Scientist: The target is a bacterial ABM domain-containing protein: MSQPIYVTAKFRIKTEKLSEANALMQNLITKTLQNEENCISYTYLKNNNVENEFTSFEIWKDADAEANHWTTSHIAEALKQLPEMLETEPEINKWNRI

The starting antibody Fv, numbered sequentially along each chain, is: VH: QVQLVESGGGVVQPGRSLRLSCASSGFTIKNADMHWVRQPPGKGLEWVAFIEFDGSRKYYSDSVKGRFTISRDNSKNTVYLQMNSLRAEDTALYYCARTPHYSNFGTERDYWGQGTLVTVSS VL: EIVLTQSPSSLSASVQDRVTITCRASQVILAFLAWFQQKPGKAPKLLIYAADVLHSGVPSRFRGSGSGTDFTLTISSLQPEDFATYYCQQYYSAPLTFGGGTKVDIK

Predicted complex (target, then binder):
């Protein structure tokens, strides 16, 4: 029995791209939750002390669900824009519940 | 500036083993997915293997599955390819390459090594 | 396995010519396609990712287009440094695959 996979991706957005990135993140939340049945939870959180810093907070049914996320059309479209919006490469971590 | 340096190539007889290394400098690989890609002399590119940034998933081409093993040691900033039961058709220049994990298998793979040559002949 | 059929396999062209290379996938891969340039004795260099996004530092004369199964690399005005072999590569699913390559030679 596989365990749910928790994922965080922390990143900073170029300040001149904040408005566009916010729209991109909102679209990813909506599309992921609507179209990926094995996504348990998917959202983005803003750092209250660092204006341009965000983290995803993701829960996937299993490792296959997380892997399949990266083959979706909403990710394919987001990846056309996201690299140029990033100030730094995301720091990605996978977690298990204690 | 990122550098990837492959090593461990050489001339070996069929059925023997080799272990390739890919050492990274100017960049930590702990957030990067890593690939091995090979090119037989005078021929095109062939993807060989992939390992996720945390080692949790590995994929292989059908031509090497069961014979080759990709691994990583993030503390040494190094990726390995253990090649067992080598065949003449494994003769190629072997490159390592990296992609950021957020791009899954293949975007921004402009960080390639110069390659290490493996020749399998009797 | 997703087969990428690249055409032509080779072509000859003059400096300042417009060059078009095609890549067809055996199944839908959305926009998960990259184009690489390789010169003899050198590692491949990324030109285009996500089918149509120009990689940083690549001249604007290179353009990628297409989605789904049919993709094109266009060089709008060929320069002496563009004589090389070009590969498409899908990264939609493992096993990852390359096209057979297109050698662009000076006429």

Colleague: All structures and binding effects here are computed, not measured.

Scientist: How would the binder fare with heavy-chain E to G at position 108 and light-chain A to S at position 31?

Colleague: Likely better, so this becomes the parent sequence. Heavy-chain G108 gives up the glutamate's contact with target P83, while light-chain S31 grazes target A76 as well as K80. The backbone of light-chain A50 also gains a hydrogen bond to K80. Neither substitution can be credited alone.

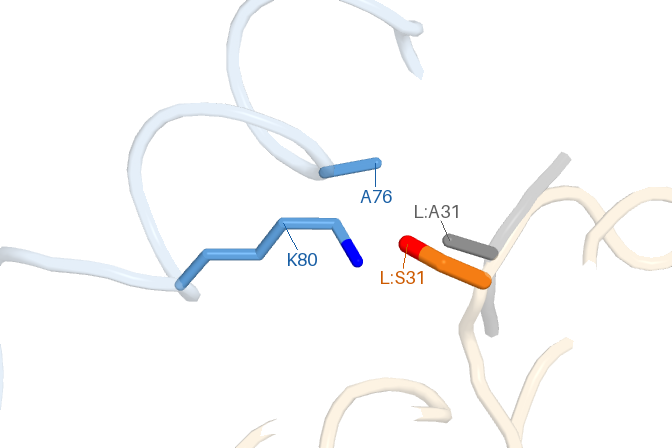
Light-chain A to S at position 31 near target A76 and K80, with the old side chain gray, the new one orange and target residues blue. Dashes in these pictures mark polar contacts in a single prediction; only those that persist from model to model count as bonds in the text.

Scientist: Any benefit from heavy-chain Y to L at position 102?

Colleague: No predicted benefit or harm, so the parent sequence stays. In this CDR-H3 position, leucine loses target L86 but still rests against P83 and P90, which may be enough hydrophobic contact.

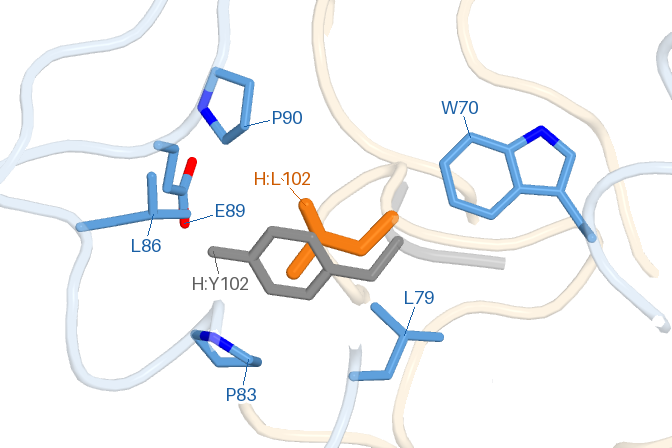
Heavy-chain Y to L at position 102, near target P83, L86 and P90.

Scientist: What does that same substitution do to affinity alongside light-chain V to E at position 53?

Colleague: The pair is predicted to reduce it sharply. Heavy-chain L102 leaves the tyrosine's patch and only brushes target W70 and L79, while heavy-chain N104 loses target A67. Leucine alone was tolerated, implicating the glutamate or the combination. Yet light-chain E53 lies against target K80 as valine did, so its contacts don't explain why.

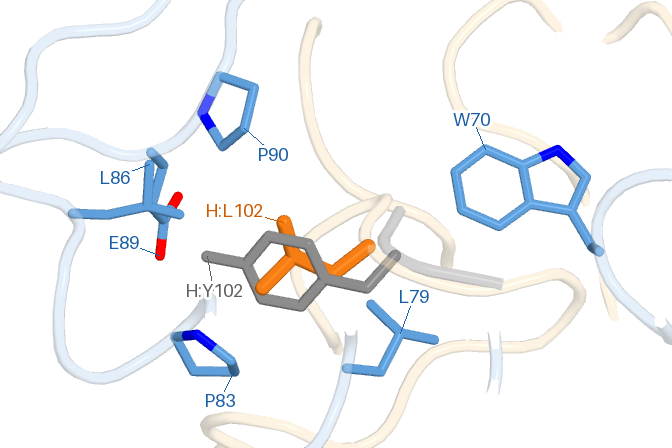
Heavy-chain Y to L at position 102, with target W70, L79, P83 and P90.

Scientist: With light-chain Y to R at position 92, does the binder hold on any differently?

Colleague: It holds on better in the predictions, and this becomes the parent sequence. Arginine keeps the tyrosine's contact with target T71 and adds a hydrogen bond to its backbone. A long, flexible hydrogen-bond donor seems to suit this CDR-L3 site.

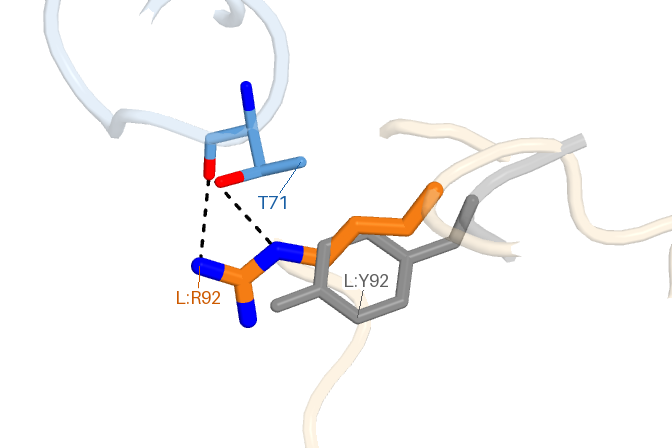
Light-chain Y to R at position 92, beside target T71.

Scientist: Suppose heavy-chain S to D at position 56 and light-chain R to S at position 92 were present. Would it be a poorer binder?

Colleague: Yes, a poorer one is predicted. Heavy-chain D56 turns a hydrogen bond with target K94 into a salt bridge, but light-chain S92 hardly reaches target T71 and loses the backbone bond. That loss may matter more.

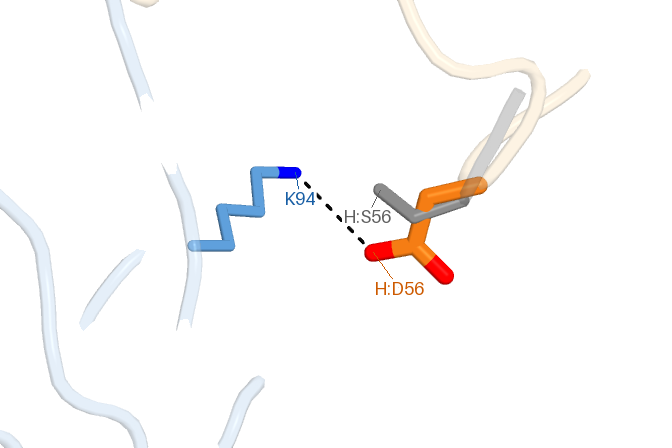
Heavy-chain S to D at position 56, beside target K94.

Scientist: Do heavy-chain T to S at position 107 and D to V at position 110 make it stickier?

Colleague: Yes, stickier as modelled, and both join the parent sequence. Heavy-chain S107 meets target P83 where threonine met L79; position 110 makes no lasting contact either way. Elsewhere in the heavy chain, D54 gains a salt bridge to target K94 and Y102 gains W70, while S103 loses W70 and N104 loses A67. CDR-H3 may settle differently, though which substitution is responsible is unclear.

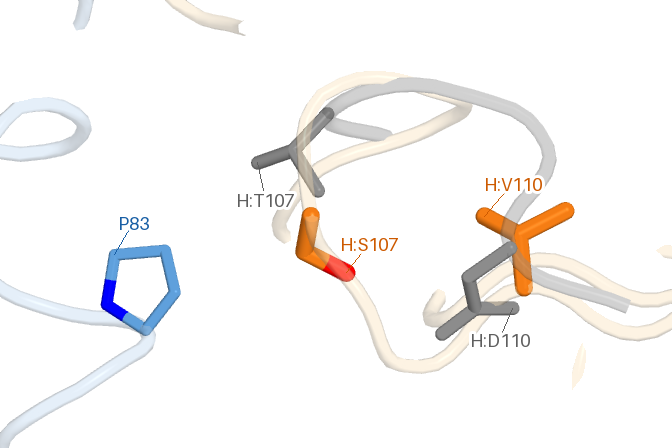
Heavy-chain T to S at position 107 and D to V at position 110, with target P83 and the old binder overlaid on the new pose.

Scientist: How would light-chain S to D at position 31 fare?

Colleague: Likely worse than the parent sequence. Serine only skims target A76 and K80, whereas aspartate presses against K80 and forms a salt bridge. The contacts don't explain the drop; perhaps stripping water from the charges costs more than pairing returns.

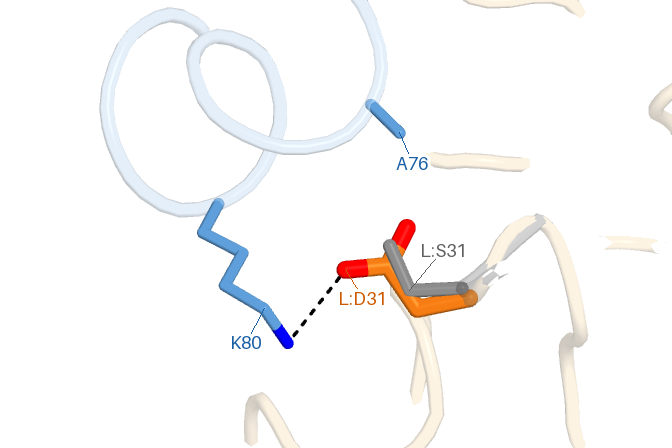
Light-chain S to D at position 31, near target A76 and K80.

Scientist: Any benefit from light-chain L to S at position 30?

Colleague: None; it's a predicted liability. This CDR-L1 leucine sits against target S73 and A76 on a helix. Short, polar serine scarcely reaches either, probably leaving that surface uncovered.

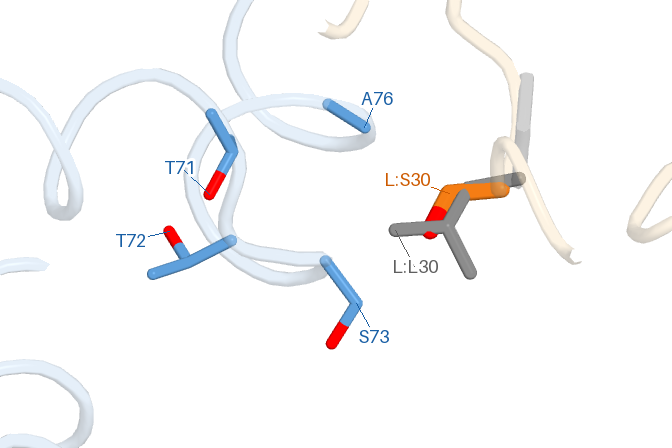
Light-chain L to S at position 30, near target S73 and A76.

Scientist: And what does light-chain L to A at position 30 do to affinity?

Colleague: It reduces predicted affinity too. Alanine only grazes target A76, and light-chain A50 loses its bond to target K80. Since alanine is nonpolar, lost bulk is the likelier explanation for both variants.

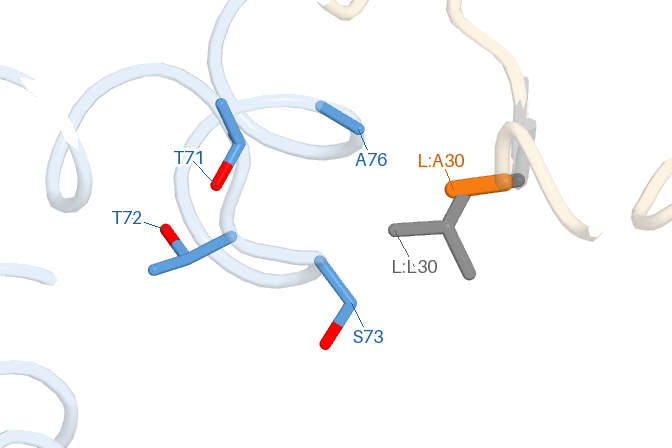
Light-chain L to A at position 30, near target S73 and A76.

Scientist: If we swap in light-chain S to D at position 31 and F to V at position 32, does the hold change?

Colleague: Yes, the modelled hold weakens greatly. Light-chain D31 again pairs with target K80, but where phenylalanine covered target T71, I75 and A76, valine merely brushes A76. The drop exceeds that with aspartate alone, suggesting the broad ring matters.

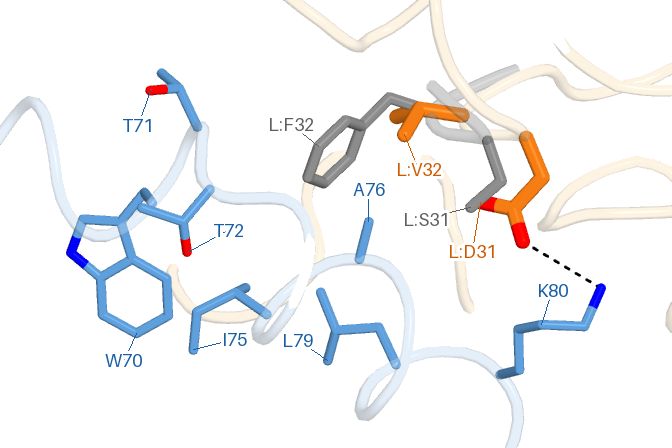
Light-chain S to D at position 31 and F to V at position 32, near target T71, I75, A76 and K80.

Scientist: Suppose it carried heavy-chain R to Y at position 57 and light-chain Y to W at position 49. A poorer binder?

Colleague: Much poorer, by prediction. The CDR-H2 arginine forms a salt bridge with target E66, bonds to the A63 backbone and touches A67; uncharged tyrosine just leans on A63. The framework tryptophan keeps target P83 and adds L79, but heavy-chain D54 and light-chain A50 lose their polar links. Losing the arginine plausibly hurts, though neither substitution is isolated.

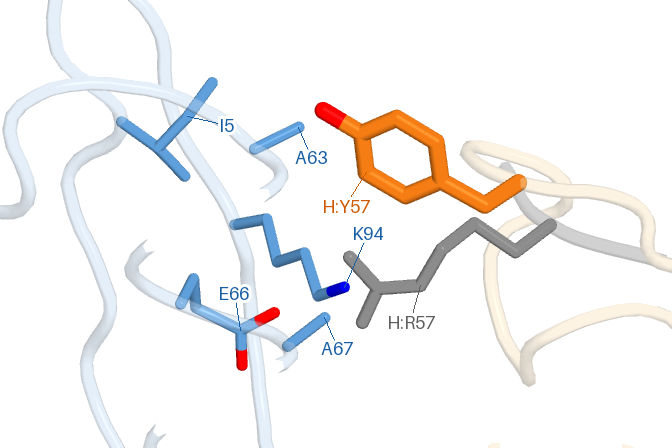
Heavy-chain R to Y at position 57, near target A63, E66 and A67.

Scientist: Does light-chain S to Y at position 31 make it stickier?

Colleague: No, it's computed to be less sticky, although tyrosine lies against target A76, E77 and K80 where serine made only glancing contact. Together with the aspartate result, this suggests the site prefers something small and neutral.

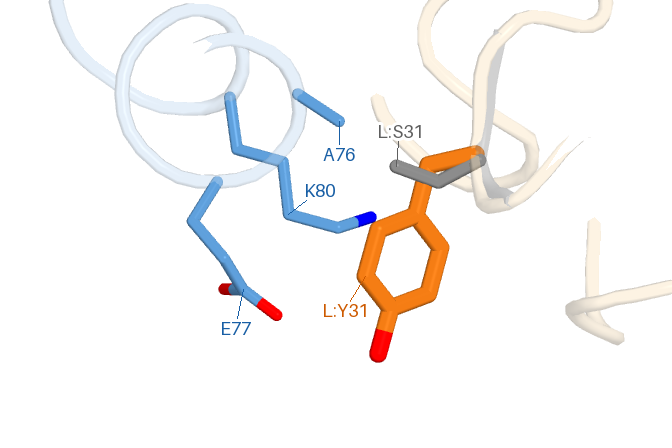
Light-chain S to Y at position 31, near target A76, E77 and K80.

Scientist: How would it fare with light-chain L to G at position 30 and F to H at position 32?

Colleague: Likely far worse. Glycine loses the leucine's contacts with target S73 and A76. Histidine keeps target T71 and bonds to the W70 backbone, but gives up I75 and A76. Polar links from heavy-chain D54 and light-chain A50 and R92 also vanish. The new bond apparently cannot replace hydrophobic cover on this helix.

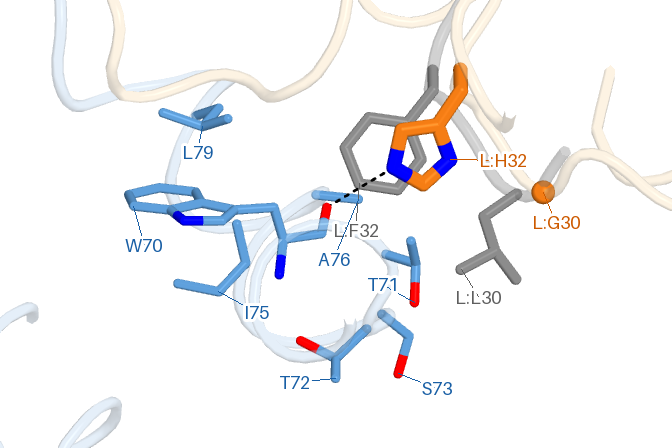
Light-chain L to G at position 30 and F to H at position 32, near target W70, T71, S73 and A76.

Scientist: Any benefit from heavy-chain S to D at position 56 alone?

Colleague: Neither benefit nor harm is expected, so serine stays. A salt bridge replaces its hydrogen bond to target K94, perhaps adding little because heavy-chain E52 and D54 already pair with that lysine. This points to light-chain S92 as the liability in the earlier pairing, although the parent sequence differed.

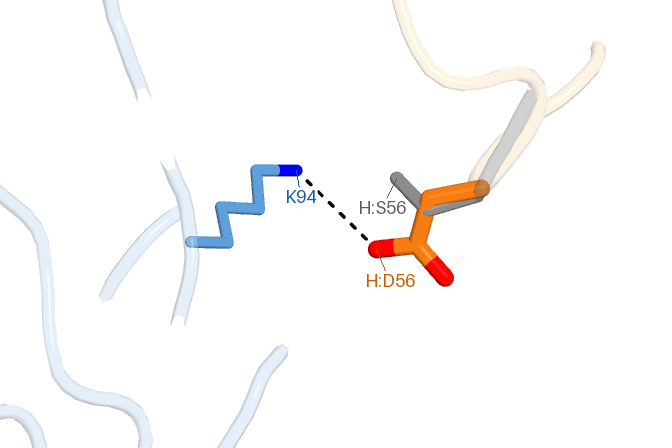
Heavy-chain S to D at position 56, beside target K94.

Scientist: What do heavy-chain R to Y at position 98 and S to M at position 103 do to affinity?

Colleague: They're predicted to reduce it. Tyrosine trades the arginine's salt bridge with target E89 for a hydrogen bond. Methionine settles against target L79 and P83, where serine only skimmed L79, while heavy-chain Y102 exchanges target W70 for L82. The extra nonpolar contact may not repay the lost charge pairing, which includes heavy-chain D54 with target K94.

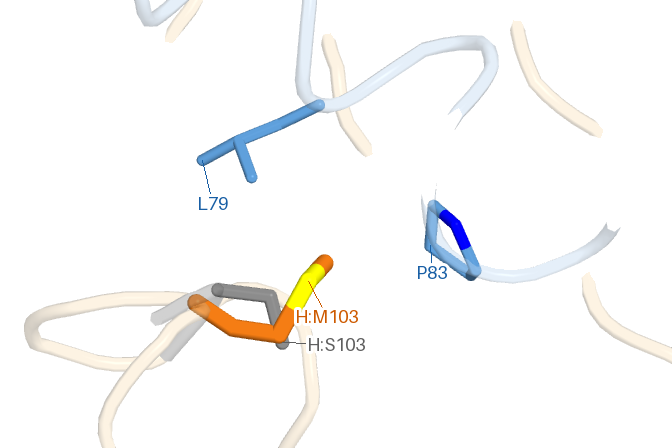
Heavy-chain S to M at position 103, near target L79 and P83.

Scientist: With heavy-chain S to N at position 107, does it hold on differently?

Colleague: Not really; the predicted hold is about the same, so serine stays. Both compact polar residues touch target P83 and seem interchangeable here.

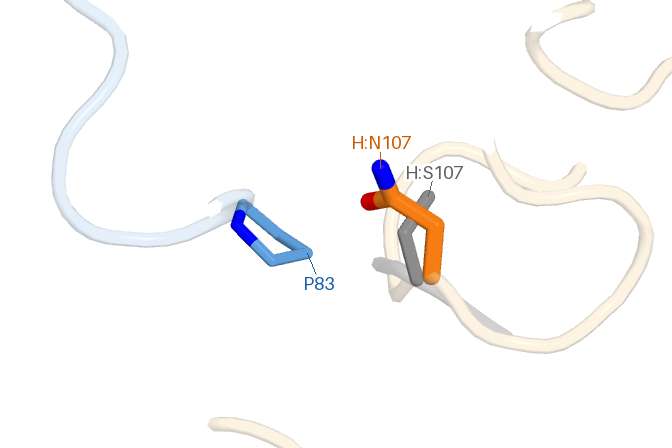
Heavy-chain S to N at position 107, beside target P83.

Scientist: Which variant is best overall?

Colleague: The one with heavy-chain S107, G108 and V110 and light-chain S31 and R92, predicted to bind far better than the start: VH: QVQLVESGGGVVQPGRSLRLSCASSGFTIKNADMHWVRQPPGKGLEWVAFIEFDGSRKYYSDSVKGRFTISRDNSKNTVYLQMNSLRAEDTALYYCARTPHYSNFGSGRVYWGQGTLVTVSS VL: EIVLTQSPSSLSASVQDRVTITCRASQVILSFLAWFQQKPGKAPKLLIYAADVLHSGVPSRFRGSGSGTDFTLTISSLQPEDFATYYCQQYRSAPLTFGGGTKVDIK

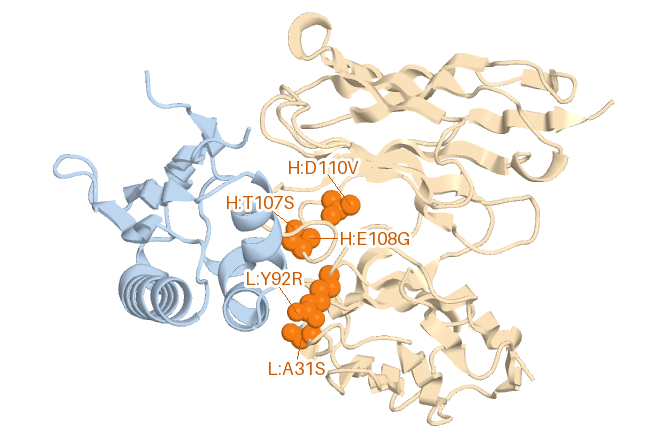
The final complex, with the target pale blue, the binder pale orange and side chains that differ from the start as orange spheres.

Scientist: So what does this target want from a binder?

Colleague: The predictions favor bulky hydrophobic residues at light-chain 30 and 32 against the helix around target A76, a small neutral one between them, and arginine at light-chain 92 to reach the target T71 backbone. In the heavy chain, tyrosine or leucine at 102 covers target P90, and serine or asparagine suits 107. Less certainly, since they changed only in pairs, heavy-chain R57 and R98 are worth keeping opposite target E66 and E89, along with uncharged residues at heavy-chain 108 and 110.

The predictions argue against shrinking light-chain 30 or 32, putting aspartate or tyrosine between them, or combining light-chain E53 with heavy-chain L102. Target K80 and K94 already have acidic partners, and further salt bridges from light-chain 31 or heavy-chain 56 bring no predicted gain.